# A nanobody against a SnoaL-like domain protein

A phenylalanine on a strand of the target met the starting nanobody with an aromatic side chain on either hand, a phenylalanine and a tryptophan from the binder's CDR2 loop. The target was a SnoaL-like domain-containing protein from the Terrabacteria group. All structures and binding outcomes described here came from computation, and none was measured in an experiment.

Target sequence: MQEMTELKTVMTGFYDALSSGDEAFMDALICRHAGVLGIGTDPDEWWEGHATLRSKMKTQMAEMGGSVRIVGSDPRAYAEGSVGWVADRPRFRLDDGTESPIRLTATFHKEQDAWKLVQFHVSVGVPNEELIGKELTV

Starting nanobody: QVQLAESGGGLVQPGGSLRLSCSASGGDPNFGLRGWYRQAPGKQRELVASIFRGWVIITNYADSVKGRFTISRDNVEKRVYLEMNNLKPEDTAVYYCNAVYNRVEYWGQGTQVTVSS

Predicted structure:
Amino acid sequence: MQEMTELKTVMTGFYDALSSGDEAFMDALICRHAGVLGIGTDPDEWWEGHATLRSKMKTQMAEMGGSVRIVGSDPRAYAEGSVGWVADRPRFRLDDGTESPIRLTATFHKEQDAWKLVQFHVSVGVPNEELIGKELTV
Amino acid sequence: QVQLAESGGGLVQPGGSLRLSCSASGGDPNFGLRGWYRQAPGKQRELVASIFRGWVIITNYADSVKGRFTISRDNVEKRVYLEMNNLKPEDTAVYYCNAVYNRVEYWGQGTQVTVSS
Repeated sequence: MQEMTELKTVMTGFYDALSSGDEAFMDALICRHAGVLGIGTDPDEWWEGHATLRSKMKTQMAEMGGSVRIVGSDPRAYAEGSVGWVADRPRFRLDDGTESPIRLTATFHKEQDAWKLVQFHVSVGVPNEELIGKELTV
Repeated sequence: QVQLAESGGGLVQPGGSLRLSCSASGGDPNFGLRGWYRQAPGKQRELVASIFRGWVIITNYADSVKGRFTISRDNVEKRVYLEMNNLKPEDTAVYYCNAVYNRVEYWGQGTQVTVSS
């Protein structure tokens, strides 16, 4: 496997599209294969398929509404053949400079010389000690 | 058409408590209820508390209400709440619920909060 700088650029485009509300970019980025999956931080955020994922990203872009941005940190990107994968710790940034980090992994498939998003998974880091005694859900 | 409705305002003595509620109807199920602003007579509308919910939850409060007010959001019921404790006469204002959806800001009609002995 080799480092894939192009996927770092793709991830920056994904963050920028979310931040600016670029629905056309997002629609084109998301793979149309039936196995497409987006996993958010909330238990209800298990989004299967292109149409569902596009719709949920549109809602997130709408809620971010120019007052919240998502900014990449230091994405690590690799590829083998037509499959690529990225990990990053991007941050949500508000107009007042407040930031909140998340963890992100994403997988891509190269189709007609363009990388298409196949799956992503986001999480927030919570110290294990803060979860003692709580019922956890998925 | 998106509509916001506030409730829970009223007359209260200094040191008292109120709970404001805002609900949204119409629009997308994940409608972006954002928070609370207030406007006293002769003053500009000011932020009281805001909440952003995406893959993270971020809250902001005006300095004048920190420690006394708490914002929360119930996405299942599509409601945002403002718990107001230790109320002071300077908290007297019309309180407005705010939401942002598809880059458009939406506002409720407002609910009067009056803090007077």

Residues are numbered sequentially along each chain, without an antibody numbering scheme. The central phenylalanine, target Phe92, belonged to a largely hydrophobic patch occupied by CDR2. The binder's CDR1 and CDR3 lay against a helix bearing target Ala62 and Glu63 and the loop that follows it. Each step edited the best design so far, called the reference, and was compared with it.

## The aromatic residues of CDR2

Step 1 made the edit F52Y, and predicted binding was stronger. The binder's Tyr52 packed against target Met64, Val68 and Phe92, just as the phenylalanine had, while nearby binder Trp55 added a contact with target Trp47. Tyrosine preserves the aromatic ring, but its hydroxyl had no evident partner, so the contacts explain little of the gain. F52Y entered the reference.

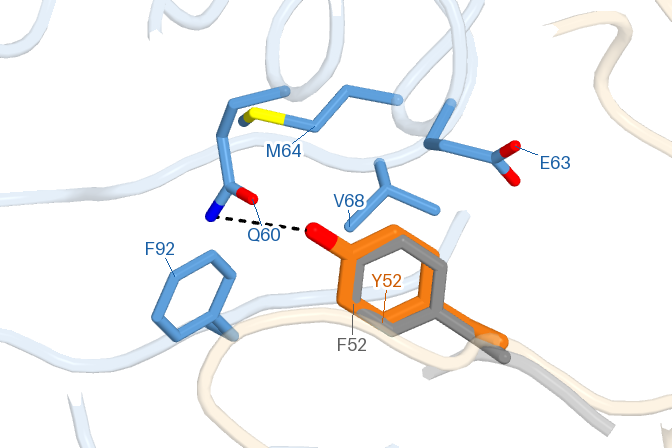
F52Y near target Met64, Val68 and Phe92, with the old side chain in gray, the new one in orange and target residues in blue. Here and below, any dashes link polar atoms that lie close in one sampled model; the text goes by what most predictions agree on, which may be fewer bonds.

In step 2, W55Y caused a large predicted loss. The binder's Trp55 had reached target Leu18, Met57 and Phe120, among other hydrophobic residues. Tyrosine lost these and touched target Gly40 and Glu45 instead, although it kept the backbone hydrogen bond to Thr41 and the packing on Trp47 and Phe92. A single ring with a polar tip probably filled this pocket less well than the broad indole. Trp55 was retained.

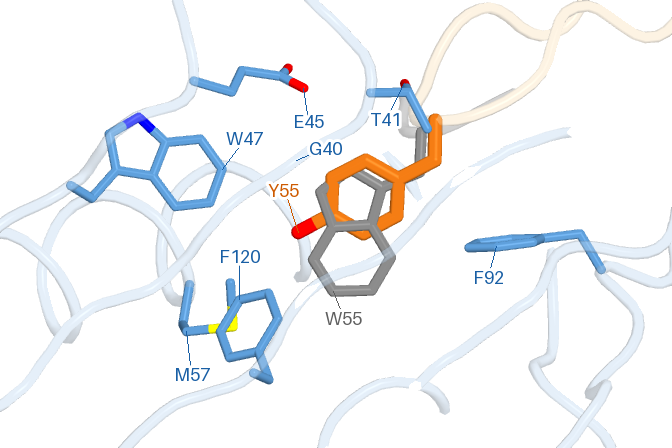
W55Y among target Gly40, Thr41, Glu45, Trp47, Met57, Phe92 and Phe120.

## CDR1 and CDR3 along the helix and its adjoining loop

Step 3 introduced N30S in CDR1, and predicted affinity increased. The asparagine had rested on target Thr59, whereas the shorter serine only grazed Glu63. Elsewhere, binder Ile58 gained packing on target Phe92 and binder Tyr101 on Glu63, while binder Arg34 lost its hydrogen bonds and Trp55 its contact with target Ile102. With so little direct contact, the serine may have helped by letting the loops settle differently. N30S was carried forward.

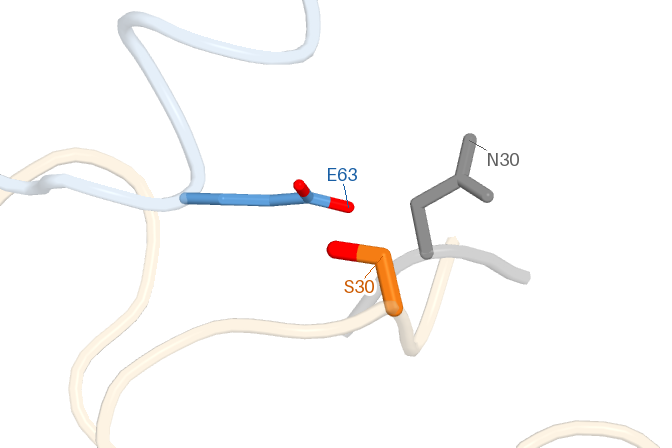
N30S beside target Glu63, with the old binder superimposed on the new pose.

With R103N in CDR3, step 4 gave weaker predicted binding. The binder's arginine had bridged two parts of the target, hydrogen bonding to the backbone at Ser19 and Ser20 and lying along Gly65 and Gly66. Asparagine made only a hydrogen bond to the Gly66 backbone. In this design the shorter side chain apparently could not span the gap, and new polar contacts from binder Arg34 and Arg73 did not make up for it. The reference was unchanged.

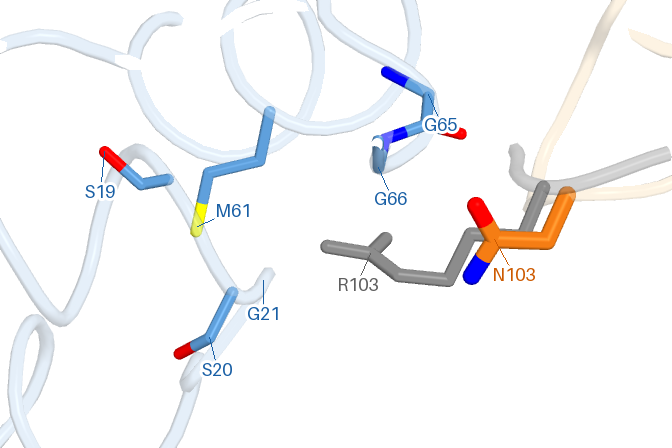
R103N near target Ser19, Ser20, Gly65 and Gly66.

Step 5 tested G32S in CDR1, which reduced predicted binding. Glycine had hardly touched target Glu63, and serine both packed against it and hydrogen bonded to it. However, binder Ile58 lost target Phe92 and Thr98, and binder Tyr101 lost Ala62. A side chain here may have nudged the nanobody out of its best fit, showing how a new hydrogen bond can come at a cost elsewhere. Gly32 stayed.

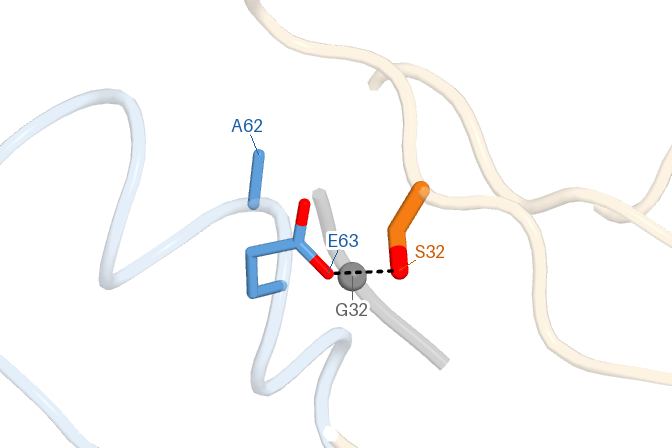
G32S beside target Ala62 and Glu63, with the old binder superimposed on the new pose.

The edit in step 6, V100P in CDR3, brought a predicted gain. Valine had only brushed the target, but proline packed on Gly65 and Ser67. In CDR1, binder Gly32 formed a backbone-to-backbone hydrogen bond with target Glu63, and Leu33 reached target Val68. Proline restricts the backbone and may have held CDR3 in a shape that let both loops approach closely. This design became the reference.

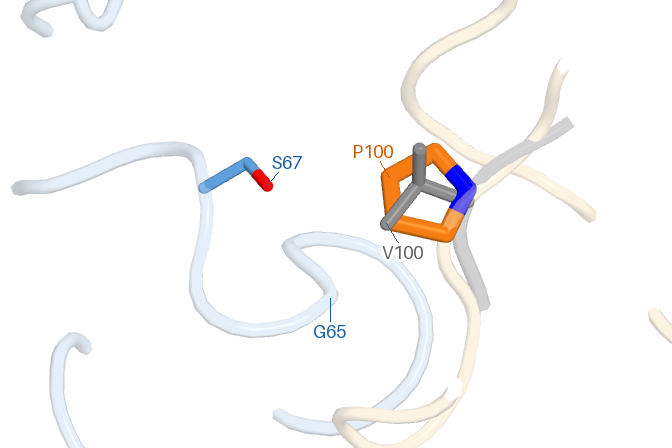
V100P against target Gly65 and Ser67.

## Paired positions across the binding loops

Step 7 combined S30N/G54V, and predicted affinity decreased sharply. Binder Ser30, by now hydrogen bonded to target Glu63, gave way to an asparagine bonded to Thr59. In CDR2, Gly54 had barely met target Thr41, whereas valine pressed on Glu63 and Phe92. The pose shifted, breaking the Gly32 backbone bond and separating binder Tyr52 from Phe92. Crowding by valine was a plausible cause, but this step could not separate the two edits. Neither was kept.

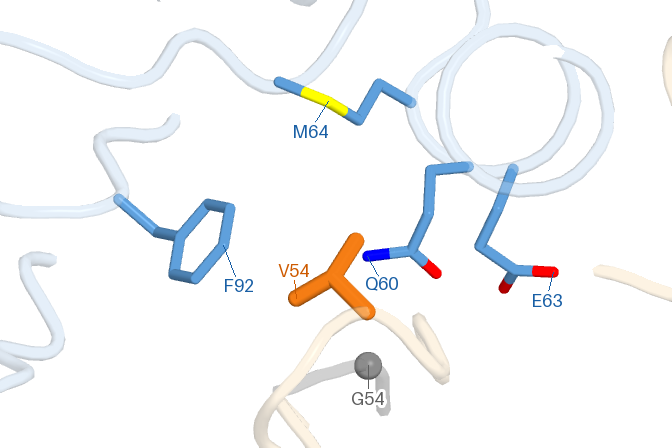
G54V among target Gln60, Glu63, Met64 and Phe92.

W55S/Y101N, in step 8, was strongly disfavored by the calculation. It replaced the binder's tryptophan in the hydrophobic pocket and its CDR3 tyrosine on target Ala62 and Glu63 with small polar residues. No reliable binding pose emerged, so there were no new contacts to interpret. The loss of two broad packing surfaces was a likely reason, although the share of each was unknown. Both aromatic residues remained.

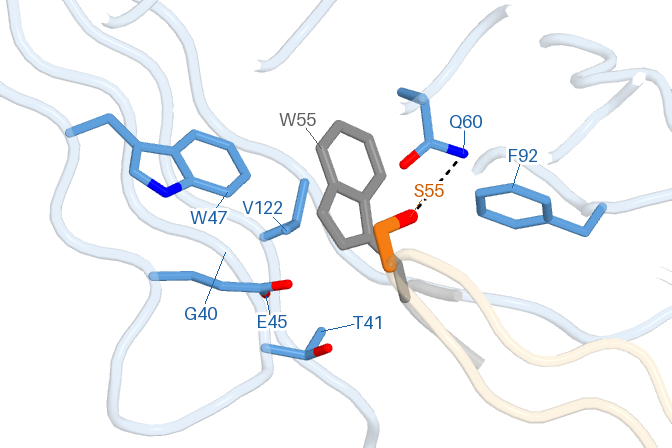
W55S with target Gly40, Thr41, Glu45, Trp47, Gln60, Phe92 and Val122.

Step 9 paired R34N/R103N, and predicted binding was improved. Binder position 34, in CDR1, had no stable target contact before or after. Binder Arg103 had hydrogen bonded to the backbone of target Ser20 and packed on Gly66. Asparagine now bonded to the backbone of both, while its own backbone paired with Gly65.

An amide suits such exposed backbone groups, yet R103N alone had been disfavored in step 4. The difference could reflect Pro100, acquired in between, or the accompanying R34N, so neither edit could be credited alone. Both joined the reference.

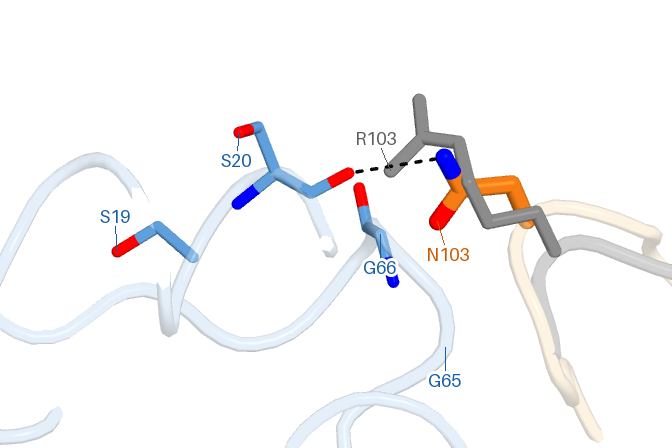
R103N beside target Ser19, Ser20, Gly65 and Gly66.

## The surroundings of target Glu63

In step 10, S30L lowered predicted affinity. The binder's serine had packed on target Glu63 and hydrogen bonded to it, but leucine found no lasting contact. The Gly32 backbone bond also disappeared, although binder Arg53 gained a salt bridge with target Asp42. A small hydroxyl side chain seemed better suited to this acidic neighbor than a bulky hydrocarbon. Ser30 was retained.

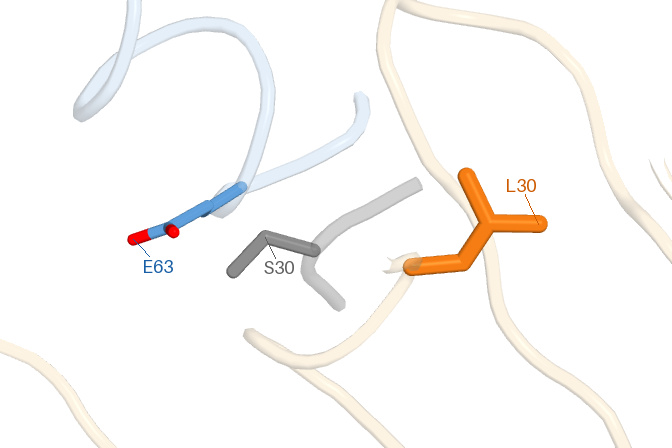
S30L near target Glu63.

Step 11 made G54L alone, and predicted binding was much weaker. Where glycine had made almost no contact, leucine packed against target Glu63, Met64, Val68 and Phe92. The pose shifted, and binder Ser30 and Gly32 lost their hydrogen bonds to Glu63. The added packing apparently came from wedging a side chain into a place too tight for it. Glycine may also permit a CDR2 turn that other residues resist. The edit was discarded.

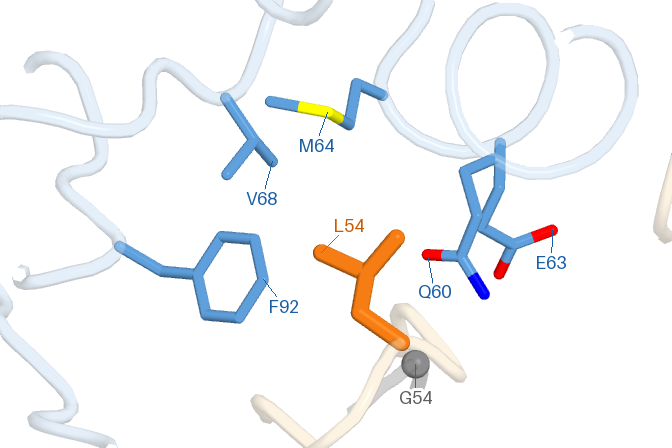
G54L among target Gln60, Glu63, Met64, Val68 and Phe92.

Step 12 tried G54V/N103R, with a large predicted loss. Valine packed on target Phe92, while the restored arginine made no steady contact in place of the binder asparagine's bonds to Ser20, Gly65 and Gly66. Again the pose moved and CDR1 lost its hydrogen bonds to Glu63. Either edit could have contributed, but every variant with a side chain at binder position 54 had shifted, which pointed to a need for glycine. The reference stood.

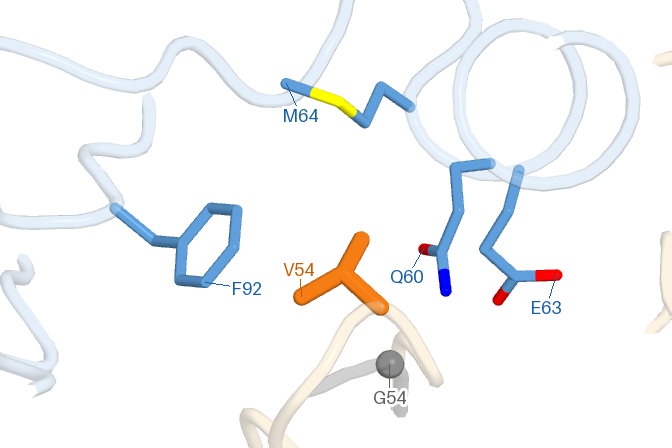
G54V near target Gln60, Glu63, Met64 and Phe92.

Y101V, the edit in step 13, greatly reduced predicted binding. The binder's tyrosine had lain on target Ala62 and Glu63, and the shorter valine made no consistent contact. The losses spread to the Gly32 backbone bond, the packing of Pro100 on target Ser67 and the bond from Asn103 to target Ser20. The ring therefore appeared to brace both CDR1 and CDR3 against the target. Tyr101 was kept.

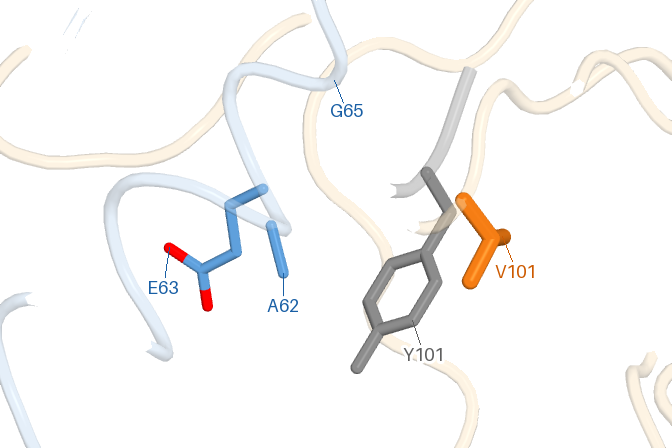
Y101V beside target Ala62, Glu63 and Gly65.

Step 14 introduced G32D, and predicted affinity fell steeply. The aspartate still made a backbone hydrogen bond to target Glu63, but it placed one negative charge close to another. Binder Ser30 traded its earlier contacts with Glu63 for a backbone bond, and Trp55 lost target Leu18. Because neutral serine had also been disfavored here, limited room was probably part of the problem, with charge repulsion adding to it. Gly32 remained.

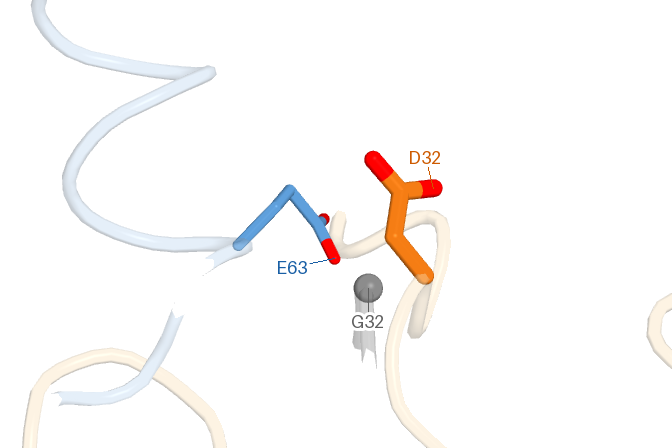
G32D next to target Glu63.

## Packing at the hydrophobic patch and the target loop

In step 15, Y52I/P100F gave far weaker predicted binding. The binder's Tyr52 had packed on target Met64, Val68 and Phe92, and Pro100 on Gly65 and Ser67, but the edited design had no dependable pose. Isoleucine may have been a poor substitute for a flat ring, or phenylalanine too large for the proline's place. Their effects could not be separated, and neither edit was adopted.

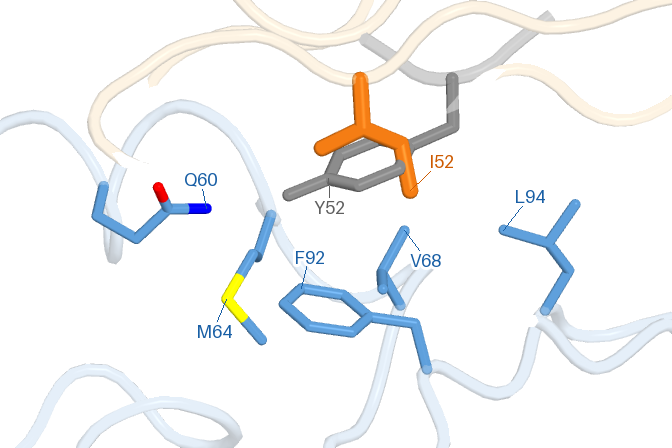
Y52I with target Gln60, Met64, Val68, Phe92 and Leu94.

## What the target asks of a binder

The best design was the reference from step 9, carrying N30S/R34N/F52Y/V100P/R103N. Its predicted binding was far stronger than that of the starting nanobody, and its interface was modelled with confidence.

Final nanobody: QVQLAESGGGLVQPGGSLRLSCSASGGDPSFGLNGWYRQAPGKQRELVASIYRGWVIITNYADSVKGRFTISRDNVEKRVYLEMNNLKPEDTAVYYCNAPYNNVEYWGQGTQVTVSS

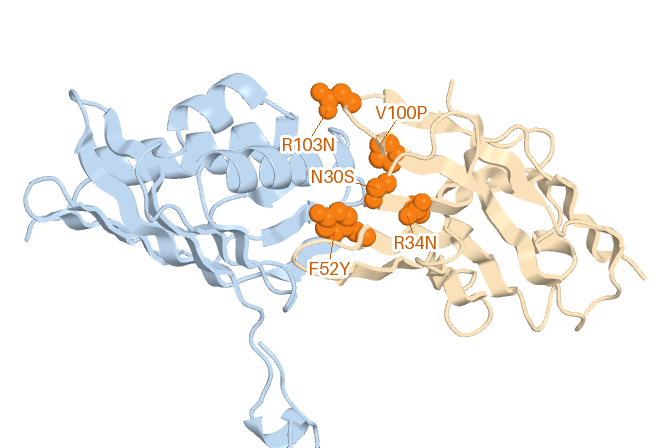
The final complex, with the target in pale blue, the binder in pale orange and side chains that differ from the start as orange spheres.

At the hydrophobic patch, the predictions favored tryptophan at binder position 55, reaching target Leu18, Trp47, Met57, Phe92 and Phe120, and tyrosine at 52 against Met64, Val68 and Phe92. Binder Leu33, Val56 and Ile58 completed this packing but were never varied.

Around target Ala62 and Glu63, they favored a small hydrogen-bonding serine at binder position 30, glycine at 32 and the tyrosine ring at 101. Along the adjoining target loop, they favored proline at 100 and asparagine at 103, the latter only in the design that also carried Pro100 and Asn34.

The changes to avoid, according to the calculations, were shrinking Trp55 or Tyr101, adding side chains at Gly32 or Gly54, and placing leucine or a negative charge in CDR1 beside target Glu63. Extra local contacts were not favored when they disturbed the fit of the other loops.